# A nanobody against a Microbacteriaceae glycosyl/glycerophosphate transferase

Target transferase, possibly a single domain: MLELGYPRDDRLADAVAGGERIGVAVATAKSALGLSPERRVPAYVPTWRAEGQPVNTINVHELAERLGDEWTVVVRGHTRSGGVSHGMDPRVCDATAHPDVNDVILAADLLVTDYSSVMFDAAVARAPMLFYVPDFDTYRERERGFTFDFAALAPGPCVTTGDEVVQAAHAGVSLGERYDAWCRTFVPHDEGHAARRVVDALVERGAL

Starting nanobody: EVQLVESGGGLVQAGGSLRLSCVASGITISTRWMAWYRQPPGNERDWVATIIGKSTDYADSVKGRFTVSRDNAKNTLYLQMNSLEPEDTATYYCWDNLFDIWGQGTLVTVSS

In silico complex, binder last:
Amino acid sequence: MLELGYPRDDRLADAVAGGERIGVAVATAKSALGLSPERRVPAYVPTWRAEGQPVNTINVHELAERLGDEWTVVVRGHTRSGGVSHGMDPRVCDATAHPDVNDVILAADLLVTDYSSVMFDAAVARAPMLFYVPDFDTYRERERGFTFDFAALAPGPCVTTGDEVVQAAHAGVSLGERYDAWCRTFVPHDEGHAARRVVDALVERGAL
Amino acid sequence: EVQLVESGGGLVQAGGSLRLSCVASGITISTRWMAWYRQPPGNERDWVATIIGKSTDYADSVKGRFTVSRDNAKNTLYLQMNSLEPEDTATYYCWDNLFDIWGQGTLVTVSS
Repeated sequence: MLELGYPRDDRLADAVAGGERIGVAVATAKSALGLSPERRVPAYVPTWRAEGQPVNTINVHELAERLGDEWTVVVRGHTRSGGVSHGMDPRVCDATAHPDVNDVILAADLLVTDYSSVMFDAAVARAPMLFYVPDFDTYRERERGFTFDFAALAPGPCVTTGDEVVQAAHAGVSLGERYDAWCRTFVPHDEGHAARRVVDALVERGAL
Repeated sequence: EVQLVESGGGLVQAGGSLRLSCVASGITISTRWMAWYRQPPGNERDWVATIIGKSTDYADSVKGRFTVSRDNAKNTLYLQMNSLEPEDTATYYCWDNLFDIWGQGTLVTVSS
């Protein structure tokens, strides 16, 4: 079913009411990651596109240092550490092995990623998004099928440097008209519950 | 305070050229994702050109005629418009992607 949605999106959709994130759902997700609800969280979820090590990812320890004491950087995926293990920096939470990616998405006051399917999940959860694409010129047309038209319509700002990531986090990324237009095109209303409706119907008919 | 200030608009004959400038303050533009848009009279704002780092892209209607560039020493974004047509008549806006900031616009009128 093309419009069934994914089962994981049901939890994300349930965390949003009236186009806004439900505060207790955000706090619960932060608690599941071991964070107090007052922590400001940029969640960095880099996509692995090529075999081998990720290229040009953010140094999350450097990012955490520049953001300041009220911030905890949540990272899910391999990234550069600059020789510092994640366990040695209390402002970095390594969620790479965390069992439920939805906790990471819901905990994110800002989701930092690079043009991947996680952007659709983030949109269901009404998470502000920032696209970190340091190698934009190198990979845009050949590696990803990415076009300038899509980049101009992205649901959040696109940046190429770590300085810009810090600037965006401090200023806050608003869910403006670009975000809403993107969501209207790619995130139909109530699709987070579509998979539940199909499963419920099959159970009622004895097919499961 | 972040500001974008466009200039260089005016009245020009069809076939002519203009160069628009967008002077930025409060930000350094050297690698940023920036764009030019235009709003024809009585119409919605249309995308014209984008620059990201050294990469550029253009709307089909202006390819080959318009060139976006920047001068990092002057912290200024440019739009060179050649072979202007009456359909290019619009208010032209400079836009910064990161902060979603627009300039006030500069009017370009192309007479036939």

Numbering runs sequentially along each chain, without an antibody scheme. The structures and binding outcomes are all predictions, with no affinity measurements behind them.

The site centres on the target's P157–T161 loop, flanked by helical residues: F136, D137 and R140 on one side, and E164, A168, A171 and R178 on the other. The binder's CDR1 lays W33 on A151 and C158. Its CDR2 meets F136, D137 and F148, while CDR3 reaches from P157 to A171 and R178.

Each candidate is built on the template, the best design so far, and compared with it. Edited positions always belong to the binder, and the partners listed for them belong to the target.

## The central loop and its flanks

The first candidate is W33→L/N97→Q. W33 rests on A151 and C158, while N97 lies against P157 and hydrogen-bonds to the C158 backbone. The variant's predicted grip is tighter than before, and it becomes the template. L33 only grazes its partners, but Q97 adds a bond to the A151 backbone, and the binder's T31 and R32 engage T160 and E164. A smaller residue beside a longer amide may let CDR1 settle closer.

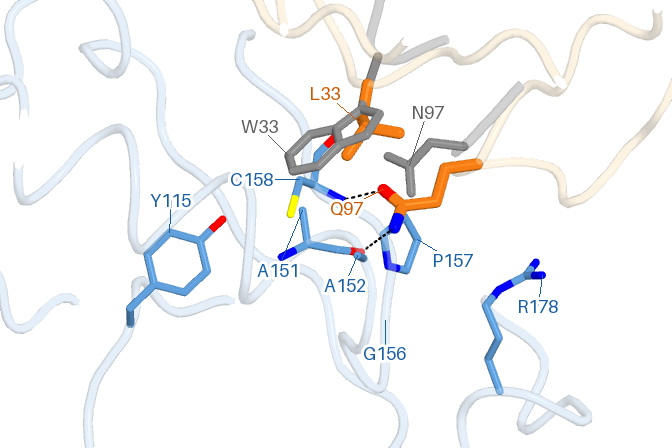
W33→L/N97→Q near target A151, P157 and C158, with old side chains gray, new ones orange and target residues blue. Dashes in these pictures mark polar contacts in a single prediction; the text counts only contacts that most of the models share.

I29→V/S55→T changes an isoleucine that brushes E164 and a serine that touches F136 and F148 and bonds to D137 through both backbone and hydroxyl. With these edits in place, the binder is predicted to bind more loosely. V29 has no lasting contact, T55 loses the backbone bond, and the binder's T31 lets go of T160. Threonine's branch may sit awkwardly here.

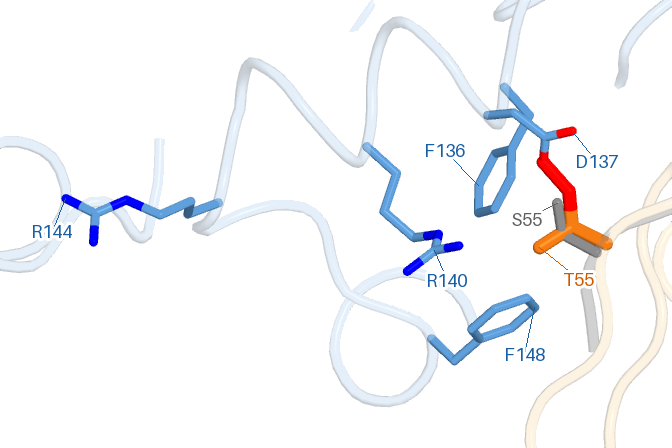
S55→T among target F136, D137 and F148.

S55→R/F99→E replaces that serine and a phenylalanine resting on A171. The computed verdict is strongly unfavorable. No reliable pose emerges, so there are no contacts to read, though both edits put charge against nonpolar surface.

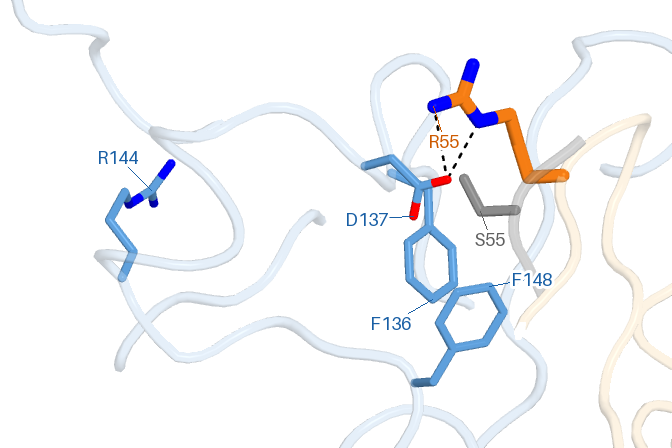
S55→R beside target F136, D137 and R144.

T28→I/G53→L alters a threonine that skims Q167 and a glycine with no persistent partner. Afterwards, the binder is expected to hold on about as tightly as the template, which stays. I28 makes no stable contact, while L53 lies against D137 and T160 without an evident net gain.

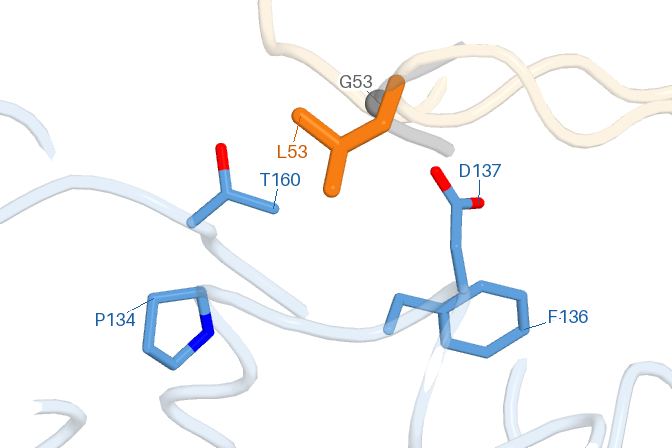
G53→L between target D137 and T160.

## CDR2 and the F136–D137 patch

In T50→Q/S55→Y, the threonine sits on F148 and the serine grips D137. The modelled grip is looser than before. Q50 bonds to D149 and Y55 leans on F136 and R140, but the side-chain bond to D137 disappears, as does a salt bridge from the binder's D100 to R178. Tyrosine probably carries its hydroxyl too far out to replace serine's.

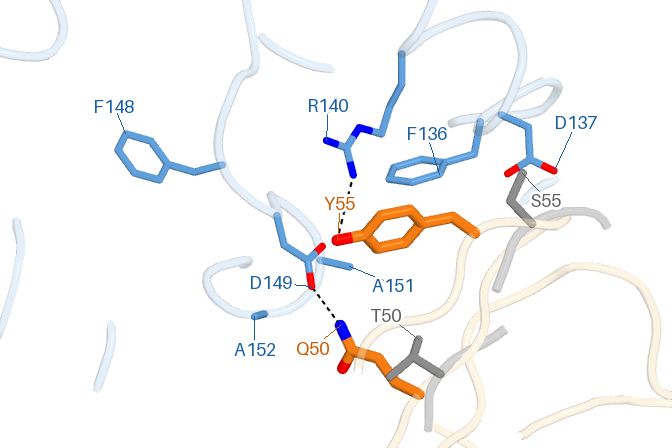
T50→Q/S55→Y near target F136, D137, R140 and D149.

R32→N/S55→M exchanges an arginine that covers V159 and salt-bridges E164, along with the serine at D137. So edited, the binder is predicted to bind far more loosely. The model finds no convincing pose; losing polar anchors on both flanks is a plausible cause.

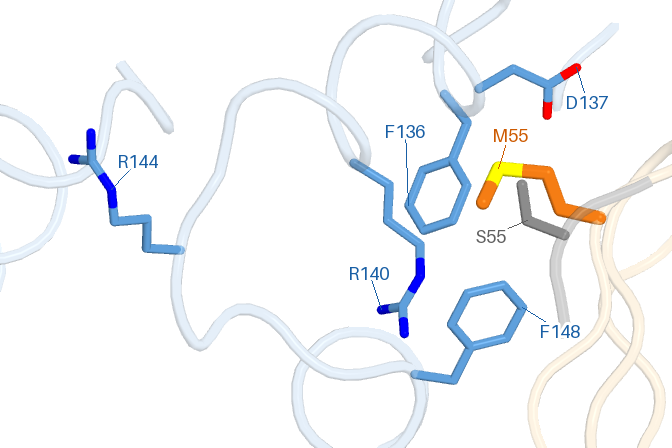
S55→M beside target F136, D137 and R140.

I52→L/G53→L changes an isoleucine touching F136, F148 and T160, and the uninvolved glycine next door. The prediction is favorable, and this becomes the template. L52 keeps only F136, L53 spans D137 and T160, and the binder's T31 trades its side-chain bond to T160 for a backbone-to-backbone one. Since G53→L brought no gain alongside T28→I, the leucines may work together, although I52→L is never tested alone.

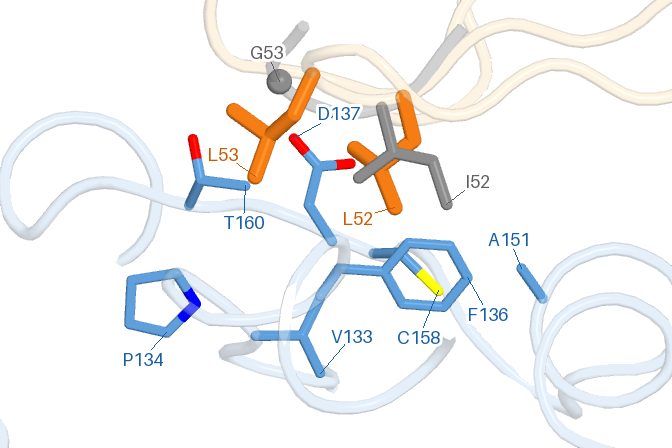
I52→L/G53→L among target F136, D137 and T160.

Next is L52→Q/F99→Y, where the leucine lies on F136 and the phenylalanine now only grazes Q167 and A171. The binder's predicted hold is far weaker than the template's. No trustworthy pose remains, but an amide seems a poor substitute for leucine against an aromatic ring.

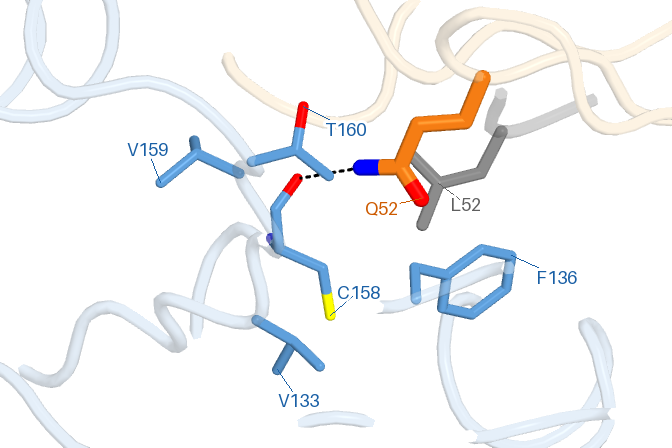
L52→Q near target V133, F136 and C158.

## Across the site, from CDR3 to CDR1

L98→Y/F99→L edits a leucine nestled against P157, V159 and A168, and its lightly engaged neighbour at Q167 and A171. This variant's computed grip is looser. Y98 keeps those partners and adds a backbone bond to R178, but L99 has no regular contact, and the binder's T31 loses its backbone pairing with T160. The larger ring may nudge the binder out of register.

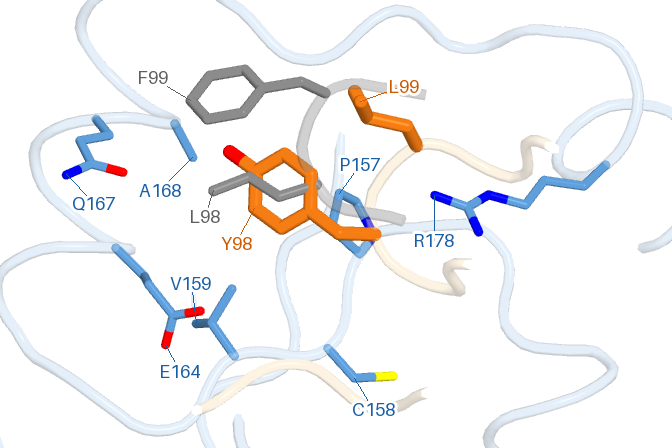
L98→Y/F99→L near target P157, V159, A168 and R178.

L53→T/S55→T replaces the leucine across D137 and T160 and the serine, which now also touches R140. With both threonines, the binder is expected to bind much more loosely. Each bonds to D137, yet position 55 again loses its backbone bond, and the binder's T31 loses its backbone bonds to T160. A new side-chain bond apparently cannot pay for disturbed main-chain contacts.

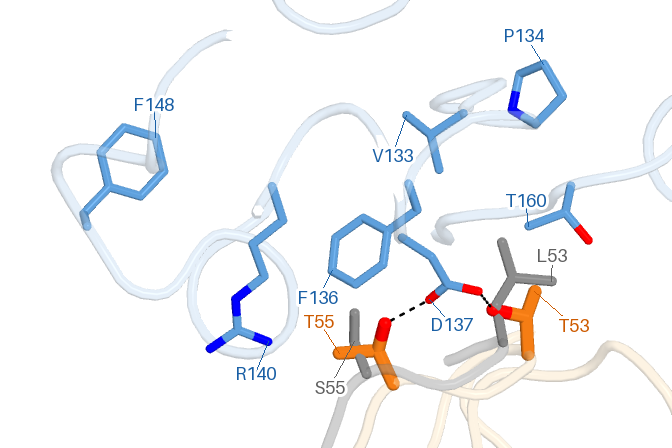
L53→T/S55→T around target F136, D137 and T160.

R32→K/D57→N changes the arginine paired with E164 and an aspartate that lies on F148, close to the like-charged D149. The predicted effect is unfavorable. N57 turns that repulsion into a hydrogen bond, but K32 touches E164 without a salt bridge. Arginine's broad guanidinium group probably matters, beyond charge alone.

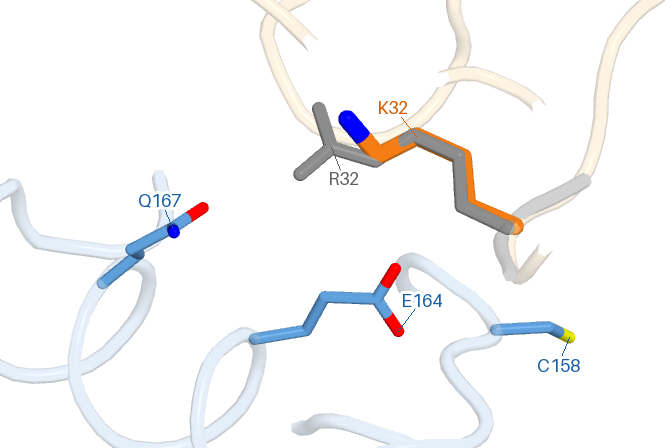
R32→K beside target E164 and Q167.

After T50→I/S55→D, which replaces the threonine on F148 and the serine bonded to D137, the binder is modelled to hold on far more loosely than the template. I50 adds A152 and D55 forms a salt bridge with R140, but D55 also faces D137 with the same charge and no longer bonds to it. That repulsion may spread, since the binder's T31 pairing and R32 salt bridge both go.

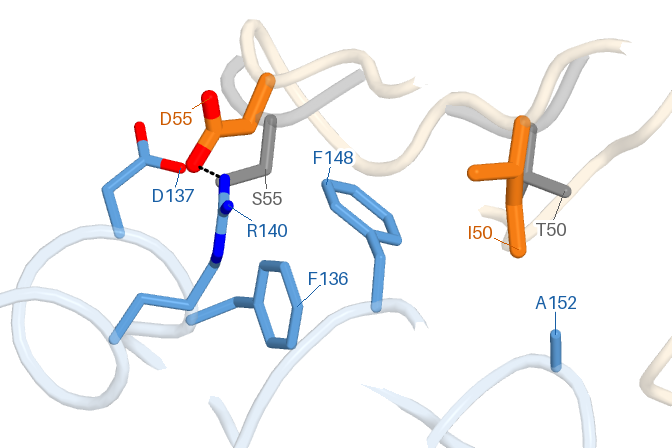
T50→I/S55→D near target D137, R140, F148 and A152.

L33→I/L53→F alters one leucine on A151 and C158 and another on D137 and T160. The expected grip is much looser than before. Without a dependable pose, I can only suggest that branching near the backbone at 33, or bulk at 53, spoils the fit.

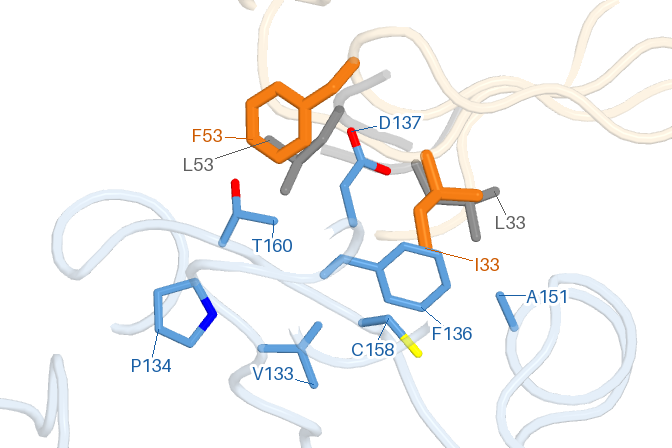
L33→I/L53→F near target D137, A151, C158 and T160.

L98→F/F99→P returns to the leucine on P157, V159 and A168 and the phenylalanine skimming Q167 and A171. Carrying these edits, the binder is predicted to bind far more loosely. It finds no well-defined placement. Proline may distort CDR3, and this is another setback involving a ring at 98, though never a ring alone.

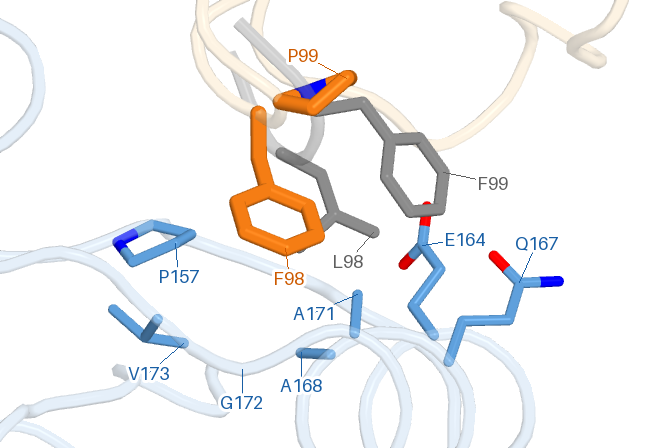
L98→F/F99→P near target P157, A168 and A171.

## The D149 edge and the E164 flank

T50→Q/D57→I changes both residues resting on F148, including the aspartate near D149. The computed call is favorable, and the candidate becomes the template. Q50 now bonds to the A151 backbone and R178, I57 lies against R140 and D149, and the binder's Q97 gains the G156 backbone. Removing the repulsion probably helps. Q50 had a different partner in the earlier S55→Y candidate, so its value may depend on its neighbours.

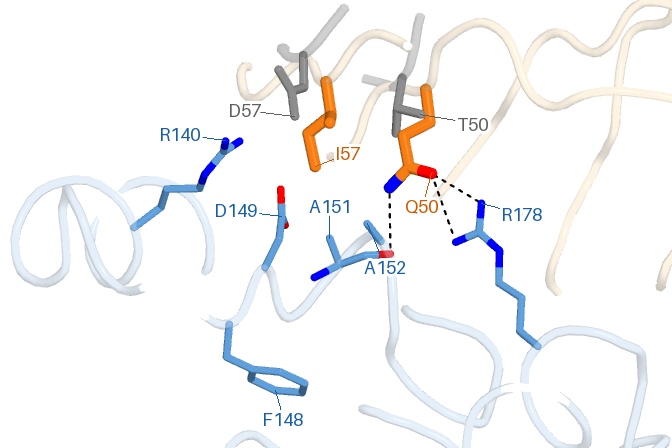
T50→Q/D57→I among target R140, D149, A151 and R178.

R32→Y/L33→F replaces the arginine on V159 and E164 and the leucine on A151 and C158, whose backbone now pairs with that of C158. The predicted hold is far weaker than the template's. No credible pose is found. Tyrosine cannot form the salt bridge, and the rings may crowd the loop.

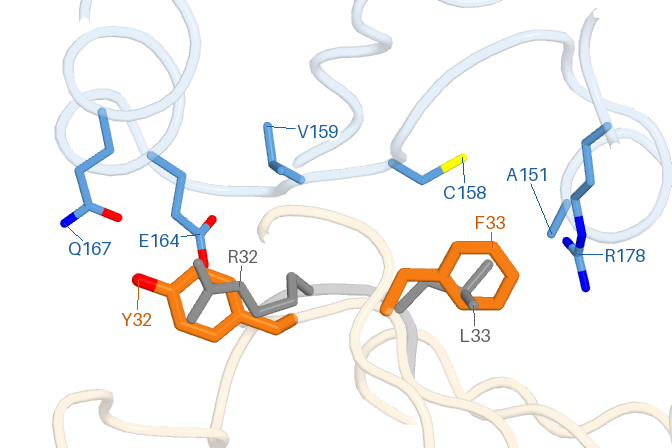
R32→Y/L33→F overlaid on the template's pose, near target C158, V159 and E164.

T31→N/R32→N changes a threonine that pairs with the T160 backbone, touches T161 and bonds to E164, together with the arginine bridging to E164. The modelled grip is far looser than before. The pose is again unresolved, plausibly because both partners of E164 change at once.

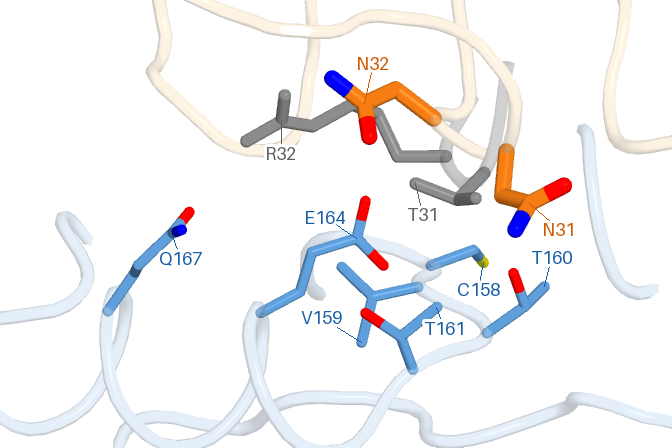
T31→N/R32→N overlaid on the template's pose, near target T160, T161 and E164.

## What this surface asks of a binder

The best design carries W33→L/T50→Q/I52→L/G53→L/D57→I/N97→Q. It has a confidently modelled interface and is predicted to bind far better than the start.

Final nanobody: EVQLVESGGGLVQAGGSLRLSCVASGITISTRLMAWYRQPPGNERDWVAQILLKSTIYADSVKGRFTVSRDNAKNTLYLQMNSLEPEDTATYYCWDQLFDIWGQGTLVTVSS

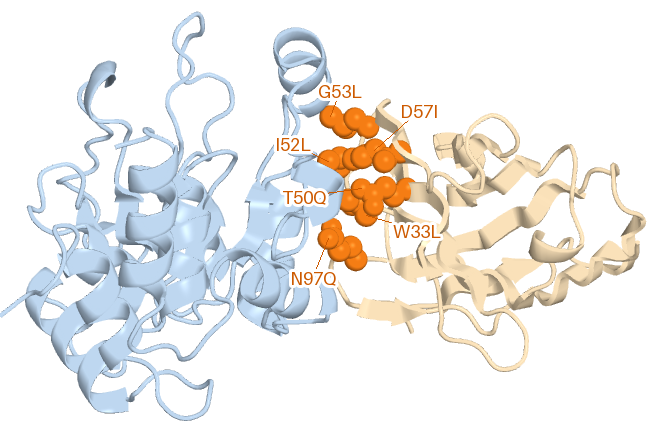
The final complex, with the target pale blue, the binder pale orange and side chains that differ from the start as orange spheres.

The predictions favor a binder that engages the backbone of the target's central loop. The binder's T31 and L33 pair with T160 and C158, while glutamines at 50 and 97 reach the main chain at A151, G156 and C158. On the flanks, they favor arginine at binder position 32 for E164 and a small serine at 55 for D137; every candidate replacing either fares worse.

Between these anchors, the modelled fit suits leucines at binder positions 33, 52, 53 and 98, with uncharged isoleucine at 57 and phenylalanine retained at 99. The predictions argue against acids facing the target's D137 or D149, rings in place of those leucines, and new contacts bought at the cost of the T160 backbone pairing. Because the edits all come in pairs, each single-position preference remains an inference.